# Side-chain swaps in a nanobody against peptidase M15

The target is bacterial peptidase M15, or possibly one domain of it: MKPRFGEHFLCEEFACPCCGVALMDRDFMIALNRLRALAGRPIWVNSGFRCFNHNYAIGGAPGSQHMAGRAADIIIVGLTLNEMVELAEQVDAFRDGGIGVYPKKGFIHVDSRGRRARWKE

The starting nanobody, numbered sequentially rather than by an antibody scheme: QVQLQESGGGLVQAGGSLRLSCAASGSISTLLNAGWYRQAPGKQRELVAHSNTDGRTIYADSVKGRFTISRDNAKNTVYLQMNSLKPEDTAVYYCNAVLLDVGNLVTEYWGQGTQVTVSS

Folding the sequences together gives this model.
């Protein structure tokens, strides 16, 4: 049996492509599983945990929540990007955390940073 | 609207190789995630390989080291190179793609499947 973060996510889905580490914050993963339950449809994880080297190599922010295991870049099938944001706003940790929209890349970022942040790139 | 076209299946002897292709066509803005699933008679469909837009790949344990997923985003095409094939790899292989259309809707599509048969 492959290890899981809750009912719907395999740990390997969050692994850093550089080193294979998937150190995800417990409270973040509880929030992400709540989002999955609200969506009632698959969530694809484009990026989860990032080690320092990988984050640097891809131009990630020095304080990226991905390095703390508190963020994921996700795609919710069957929704527009705006609908994904609306759904993420219903999860307390993401409402009170970061939500970023990446229209050209086709995903949203959610995190549990502990302060509200919104952006569009 | 969007269609997935699979090719490359067939009959091969154990130890042989096949390369599957899946091309997406239609009103597509971006190919996001893509992968291959397989279903043997009497079994559930299982993930074989998956690729996302940031280059991360996931493989079923049974195919690691033998199969390679790759993609050509300019052609909206995903490939599965299958080496060292075993009779246990016999199944219908389905292409799966998650696409962003020109209206910013994310939609999942499945191919019709292509038969791979590995004789011992």
């Amino acid at each position: 049996m492959k290890p899981r973060f809750g009912e719907h996510f395999l740990c390997e889905e969050f692994a850093c492509p550089c080193c294979g580490v998937a150190l995800m914050d417990r409270d973040f993963m509880i929030a992400l599983n709540r989002l999955r339950a609200l969506a009632g449809r698959p969530i694809w994880v484009n990026s989860g945990f990032r080690c320092f080297n990988h984050n640097y190599a891809i131009g990630g922010a020095p304080g990226s929540q991905h390095m703390a295991g508190r963020a994921a870049d996700i795609i919710i099938v069957g929704l527009t990007l705006n609908e994904m944001v609306e759904l993420a706003e219903q999860v307390d940790a993401f409402r009170d955390g970061g939500i970023g929209v990446y229209p050209k890349k086709g995903f949203i970022h959610v995190d549990s940073r502990g302060r509200r942040a919104r952006w569009k790139e | 609207q969007v269609q997935l076209q699979e090719s490359g299946g067939g009959l091969v002897q154990a130890g042989g190789s096949l390369r599957l292709s899946c091309a997406a066509s239609g009103s597509i803005s971006t190919l996001l995630n893509a992968g291959w699933y397989r279903q043997a008679p009497g079994k559930q469909r299982e993930l074989v390989a998956h690729s996302n837009t940031d280059g991360r790949t996931i493989y079923a344990d049974s195919v690691k080291g033998r199969f390679t997923i790759s993609r050509d985003n300019a052609k909206n095409t995903v490939y599965l190179q299958m080496n060292s094939l075993k009779p246990e790899d016999t199944a219908v292989y389905y292409c799966n793609a998650v696409l962003l259309d020109v209206g910013n809707l994310v939609t999942e599509y499945w191919g019709q499947g292509t038969q791979v048969t590995v004789s011992s």

Every structure and binding outcome here comes from prediction, not from measurement.

## N33Y/V98L

Problem: Binder N33 in CDR1 lies against target W44, and binder V98 in CDR3 meets target W44 and V77. How does N33Y/V98L compare with the starting design?

Solution: It is predicted to be neutral, so the starting design stays. Y33 still meets W44, and L98 also reaches target I75. The swaps may each do little, or may cancel.

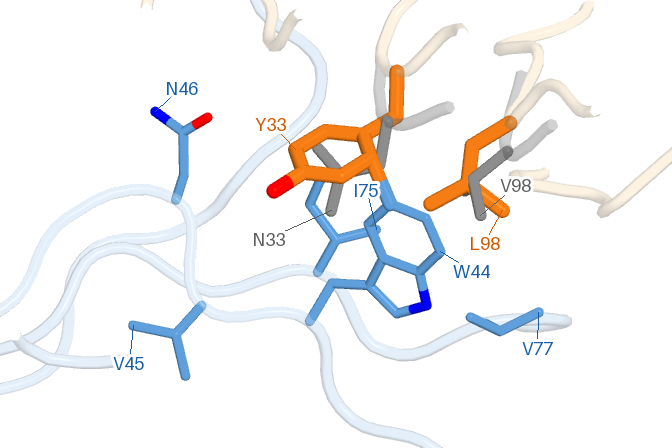
N33Y/V98L near target W44, N46, I75 and V77, with old side chains gray, new ones orange and target residues blue. The close-ups each come from a single predicted structure, whose polar contacts are dashed; only those that persist from model to model count as bonds in the text.

## I58K/V98L

Problem: Binder I58 in CDR2 rests against the target's acidic E12 and E13, while V98 meets W44 and V77. What does I58K/V98L do?

Solution: It comes out far ahead in the prediction and becomes the best design so far, carrying both swaps forward. K58 forms a salt bridge with E12, and L98 adds I75, although binder R56 loses its backbone hydrogen bonds to target E13 and V45. Lysine plausibly suits an acidic patch better than isoleucine, but neither swap is tested alone.

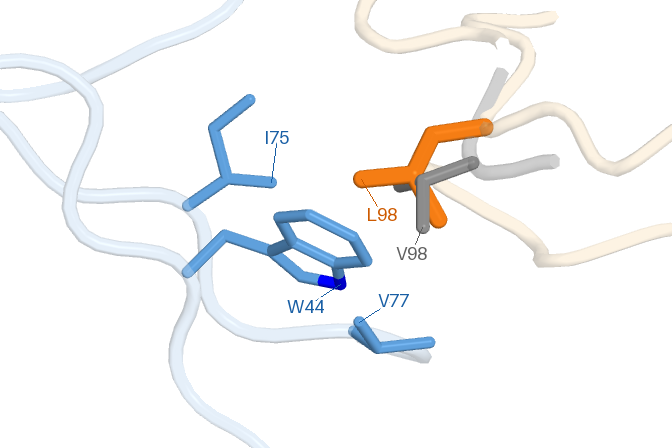
V98L beside target W44, I75 and V77.

## L32F/K58Q

Problem: Binder L32 in CDR1 touches target I75 and G106, and K58 pairs with target E12. How does L32F/K58Q fare against the best design so far?

Solution: This mutant is much less likely to bind, by the model, which cannot place it reliably. Glutamine lacks the charge for a salt bridge, and phenylalanine may crowd its site. Either could be responsible.

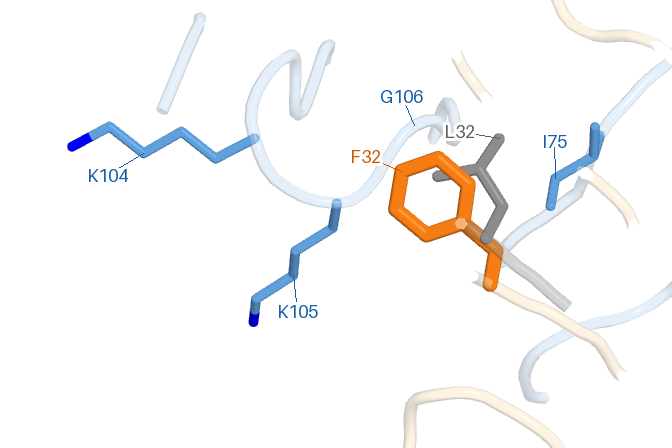
L32F near target I75, K105 and G106.

## N33I/K58D

Problem: In the best design so far, N33 hydrogen-bonds to target N46, and K58 pairs with target E12. What follows from N33I/K58D?

Solution: The result is a large predicted loss. I33 lies against target W44 but cannot make the hydrogen bond, and D58 finds no lasting partner. Putting a negative charge near E12 is a likely cost.

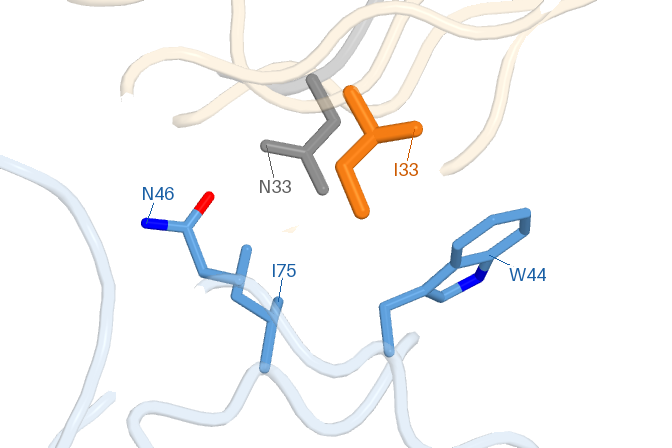
N33I near target W44, N46 and I75.

## L98F/L100W

Problem: In CDR3, L98 nestles among target W44, I75 and V77, while L100 grazes target P103 and G106. What happens with the aromatic pair L98F/L100W?

Solution: The mutant falls far behind in the prediction, with no dependable binding arrangement. One or both rings may be too bulky, since being hydrophobic does not guarantee a fit.

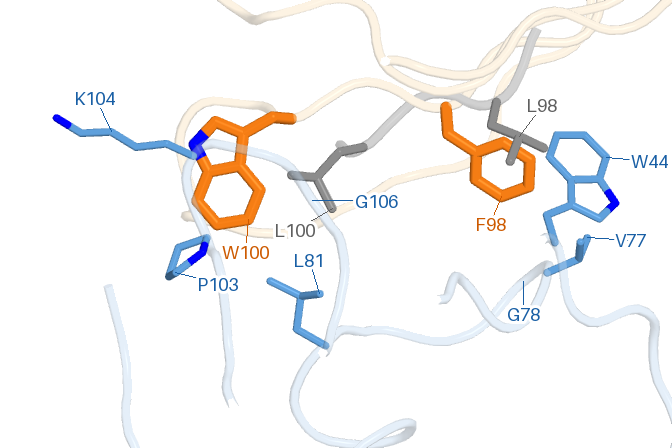
L98F/L100W near target W44, V77, P103 and G106.

## T53S/E108Q

Problem: Binder T53 in CDR2 hydrogen-bonds to target N46 and the backbone of target K105. Binder E108 in CDR3 only brushes target V77. What is the effect of T53S/E108Q?

Solution: It is predicted to be strongly deleterious, and the nanobody docks differently. S53 has no consistent contact, while Q108 meets target I75 and hydrogen-bonds to the backbone of G78 and L79. Threonine's methyl may help orient its hydroxyl, but the altered pose makes blame hard to assign.

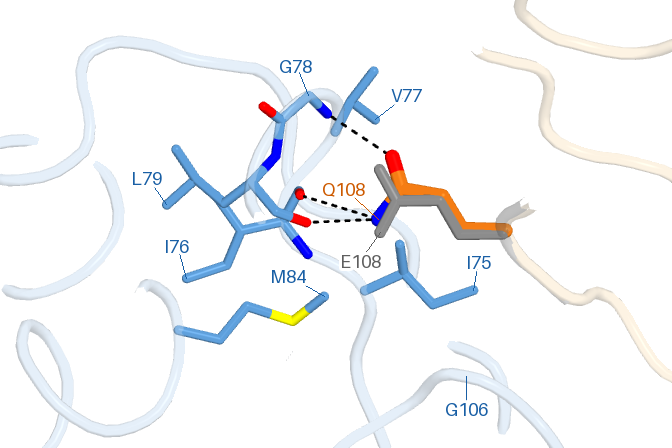
E108Q near target I75, G78 and L79, with the old binder superimposed on the new pose.

## G103Y/L105I

Problem: In CDR3, G103 skims target T80, and L105 lies along the target loop of G78, L79 and T80. Where does G103Y/L105I land?

Solution: It lands far behind in the prediction. Y103 still only skims T80, I105 keeps just G78, and binder N104 loses its backbone hydrogen bond to target L81. Isoleucine branches closer to the backbone than leucine, which may fit this loop poorly.

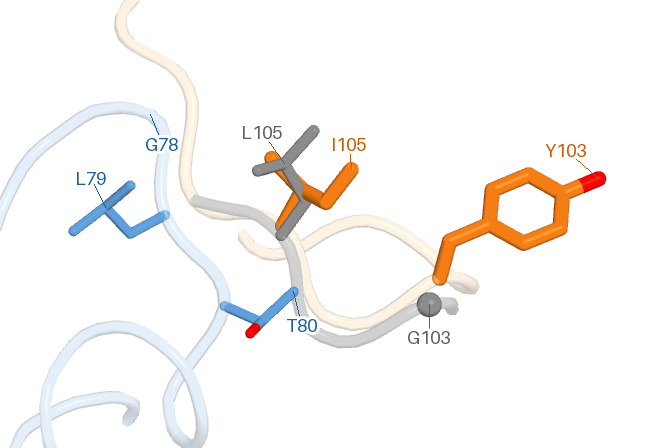
G103Y/L105I beside target G78, L79 and T80.

## L100Y/N104Y

Problem: Binder L100 grazes target P103 and G106, and binder N104, also in CDR3, shares a backbone hydrogen bond with target L81. What does L100Y/N104Y change?

Solution: The predicted outcome is about level, and the swaps are not kept. Both tyrosines lie against L81 and P103, and Y100 also meets G106 and hydrogen-bonds to the P103 backbone. The bond to L81 survives, while binder L32 loses target I75. The contacts do not explain why the added packing brings no gain.

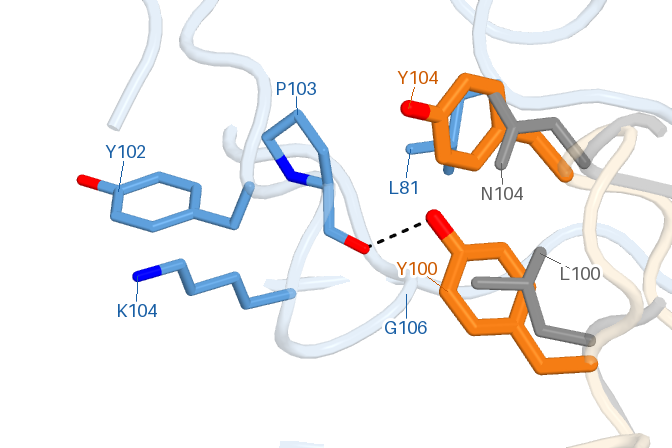
L100Y/N104Y near target L81, P103 and G106.

## T53I/L98T

Problem: Binder T53 hydrogen-bonds to target N46 and K105, and L98 sits among target W44, I75 and V77. How does T53I/L98T fare?

Solution: By the model, it is far less likely to bind. I53 touches K105 without hydrogen bonding, and T98 trades its hydrophobic contacts for a hydrogen bond to W44. Each position probably receives the chemistry better suited to the other.

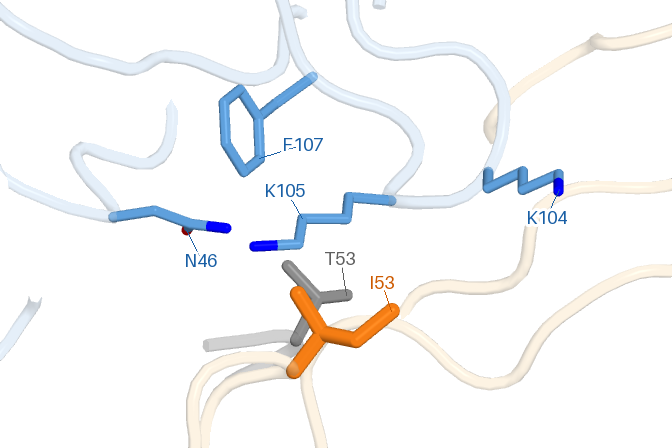
T53I near target N46, K105 and F107.

## N33S/L105Y

Problem: Binder N33 hydrogen-bonds to target N46, and L105 follows the target loop from G78 to T80. What comes of N33S/L105Y?

Solution: A large predicted loss follows, and the model settles on no reliable pose. Serine may be too short to reach N46, or tyrosine too large for the loop.

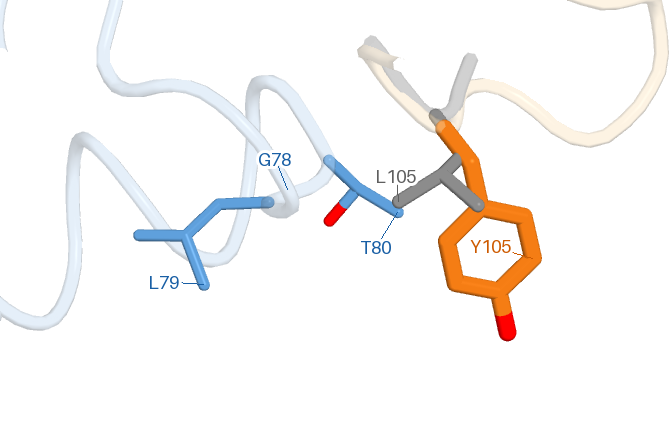
L105Y beside target G78, L79 and T80, with the mutant superimposed on the earlier design's pose.

## N33Y/R56T

Problem: N33 hydrogen-bonds to target N46, while binder R56 in CDR2 lightly touches target E12, E13, A15, P17 and N46. What does N33Y/R56T do?

Solution: It is predicted to be strongly deleterious, leaving the docking uncertain. N33Y appeared in a neutral mutant earlier, which casts some suspicion on R56T, though the background differed. Arginine's charge may matter near the glutamates even without close contact.

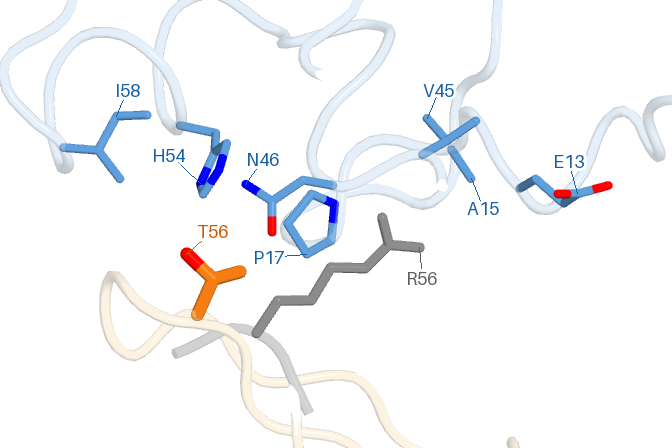
R56T near target E13, A15, P17 and N46.

## N96L/L105F

Problem: Binder N96, at the base of CDR3, brushes target W44, and L105 lies along target G78, L79 and T80. How does N96L/L105F compare with the best design so far?

Solution: It comes out far behind in the prediction. L96 gains contact with W44, but F105 keeps only T80, and binder N104 again loses its bond to target L81. Replacing L105 may disturb how the neighboring backbone meets the target.

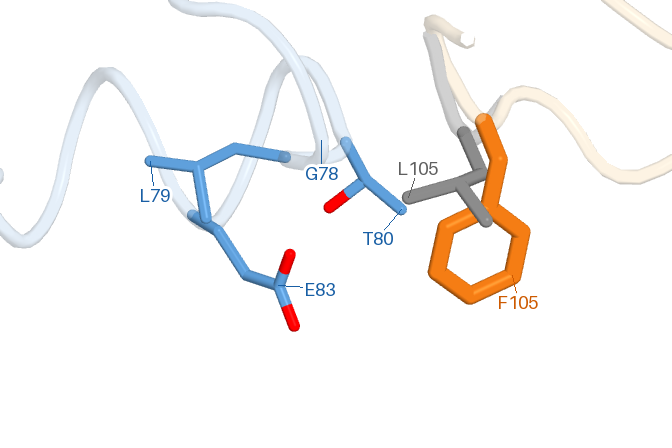
L105F near target G78, L79, T80 and E83.

## N33I/N96W

Problem: Binder N33 hydrogen-bonds to target N46, and N96 lies at the fringe of target W44. What is the outcome of N33I/N96W?

Solution: This is a clear predicted loss, though milder than the others above. Both new residues meet W44, and I33 reaches target I75 as binder L98 loses it. Binder N33 and T53 no longer bond to N46, although binder N52 now does. The added bulk may displace useful contacts.

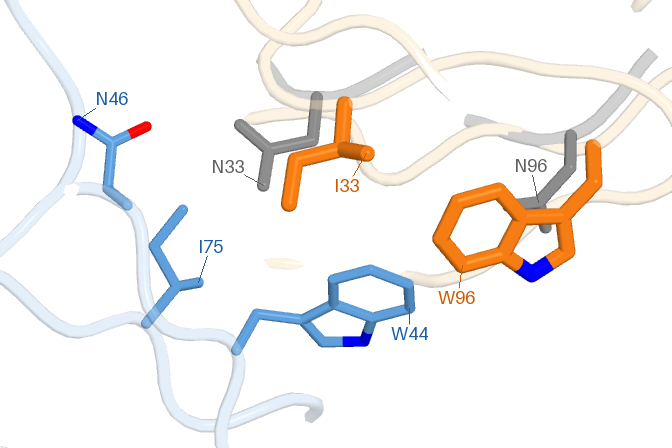
N33I/N96W near target W44, N46 and I75.

## R56H/V106Y

Problem: Binder R56 hovers near target E12 and E13. Binder V106 in CDR3 fits against target I75 and M84, and its backbone hydrogen-bonds to that of G78 and L79. What happens with R56H/V106Y?

Solution: The mutant is much less likely to bind, by the model, and has no trustworthy pose. Tyrosine could push the paired backbones apart, while histidine gives up arginine's reach and most of its charge.

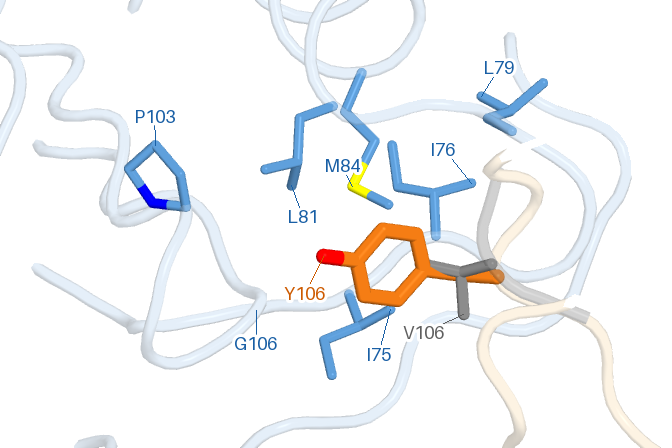
V106Y near target I75, L79, L81 and M84.

## N33A/V106N

Problem: Binder N33 bonds to target N46, and V106 sits against target I75 and M84 while pairing with the loop backbone. How does N33A/V106N fare?

Solution: It trails far behind in the prediction, again without a reliable placement. Alanine cannot make the side-chain hydrogen bond, and asparagine brings a polar group to a hydrophobic spot. Both may contribute.

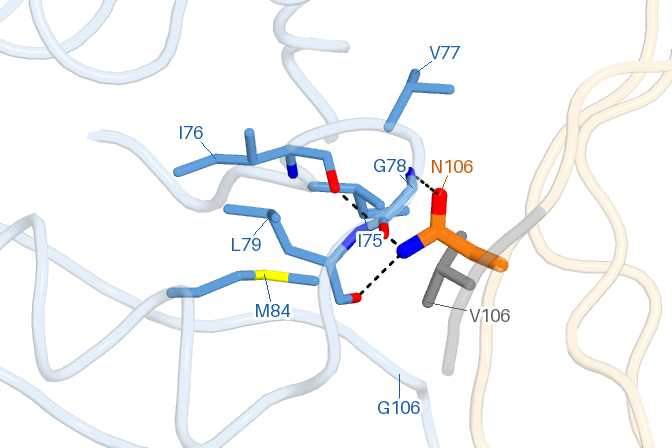
V106N near target I75, G78, L79 and M84.

## N96D/G103E

Problem: Binder N96 and G103 make only glancing contact with target W44 and T80, respectively. What does the acidic pair N96D/G103E do?

Solution: It is predicted to be neutral and is not carried forward. D96 and E103 remain just as peripheral, which probably explains why their charges are tolerated.

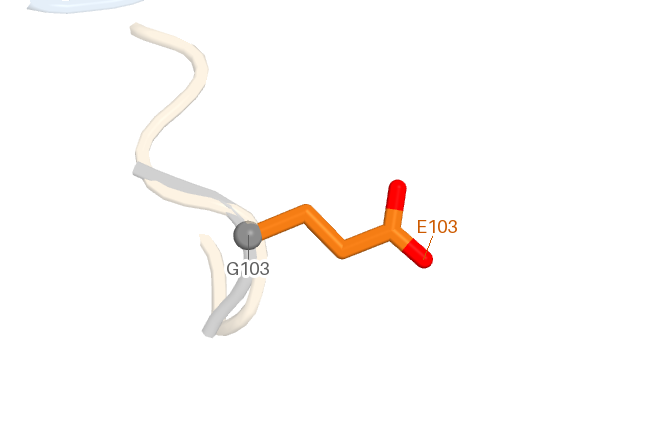
G103E, with no target residue close enough to be drawn.

## H50I/T53E

Problem: In CDR2, H50 rests against target W44, and T53 hydrogen-bonds to target N46 and the K105 backbone. What follows from H50I/T53E?

Solution: The predicted loss is large. I50 keeps the W44 contact, but E53 only grazes K105, forming no salt bridge and losing threonine's hydrogen bonds. Their loss is a plausible cause, shared with the serine and isoleucine mutants at this position.

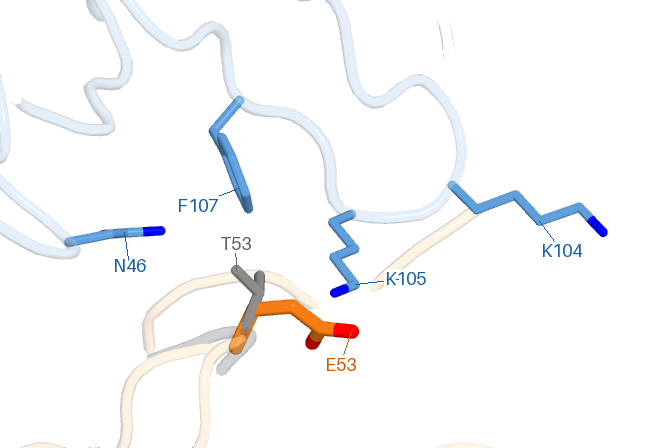
T53E near target N46, K105 and F107.

## D54L/N104G

Problem: Binder D54 in CDR2 sits close to target D73, which is also negative, and N104 shares a backbone hydrogen bond with target L81. What does D54L/N104G do?

Solution: It brings a large predicted gain and becomes the best design so far. L54 settles against target N46, K105 and F107, while G104 keeps the bond to L81, which needs no side chain. Replacing charge repulsion with packing is the likely reason, though the swaps are not separated. Relief alone may be insufficient, since T53I/L98T and H50I/T53E also lose the close approach to D73.

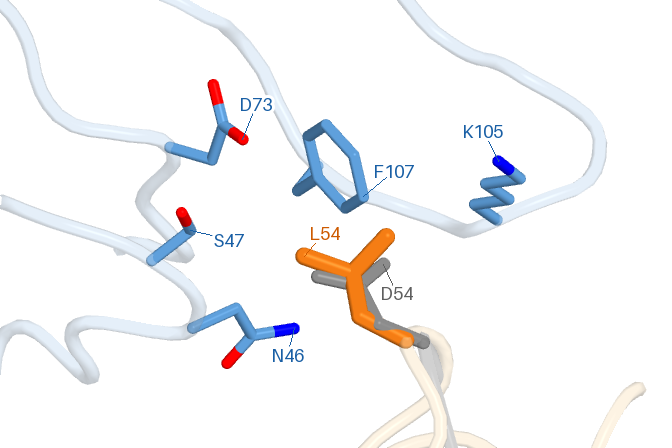
D54L near target N46, D73, K105 and F107.

## The resulting design

The best design overall carries D54L/I58K/V98L/N104G. It comes out far ahead of the start in the prediction, with a confidently modelled interface.

Final sequence: QVQLQESGGGLVQAGGSLRLSCAASGSISTLLNAGWYRQAPGKQRELVAHSNTLGRTKYADSVKGRFTISRDNAKNTVYLQMNSLKPEDTAVYYCNALLLDVGGLVTEYWGQGTQVTVSS

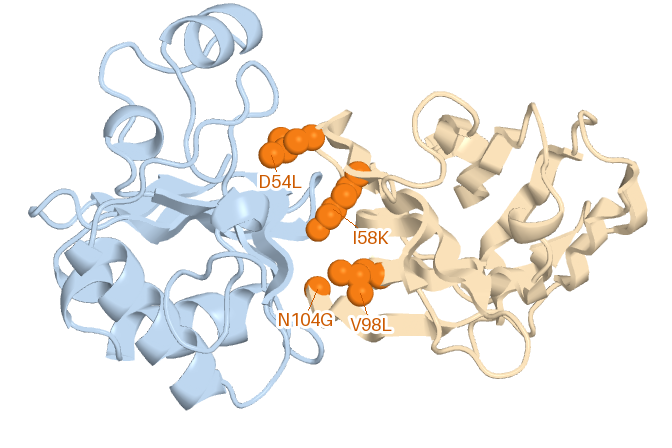
The whole final complex, with the target pale blue, the binder pale orange and side chains that differ from the start as orange spheres.

## What this target wants from a binder

Because the swaps come in pairs, preferences at single positions are inferences.

In CDR3, the predictions favor moderately sized aliphatic side chains: L98 against target W44, I75 and V77, L105 along the loop from G78 to T80, and V106 against I75 and M84. Binder positions 104 and 106 also supply backbone hydrogen bonds to target L81, G78 and L79. Mutants with aromatic or polar replacements at 98, 105 or 106 fall far behind, as does the one with isoleucine at 105.

In CDR1 and CDR2, the predictions favor small hydrogen-bonding residues, N33, N52 and T53, around target N46 and the K105 backbone, with L32 beside target G106 and H50 against W44. They favor leucine at 54 near target F107, and lysine at 58 to pair with E12. Binder R56 also seems worth keeping: in the final model it touches target P17 and hydrogen-bonds to S47 and H54, despite lying near the positive R50.

The predictions argue against acidic side chains facing target D73 or E12, and against trading established hydrogen bonds for bulk. Binder positions 96, 100, 103 and 104 tolerate some substitutions, but extra contacts there do not by themselves bring a predicted gain.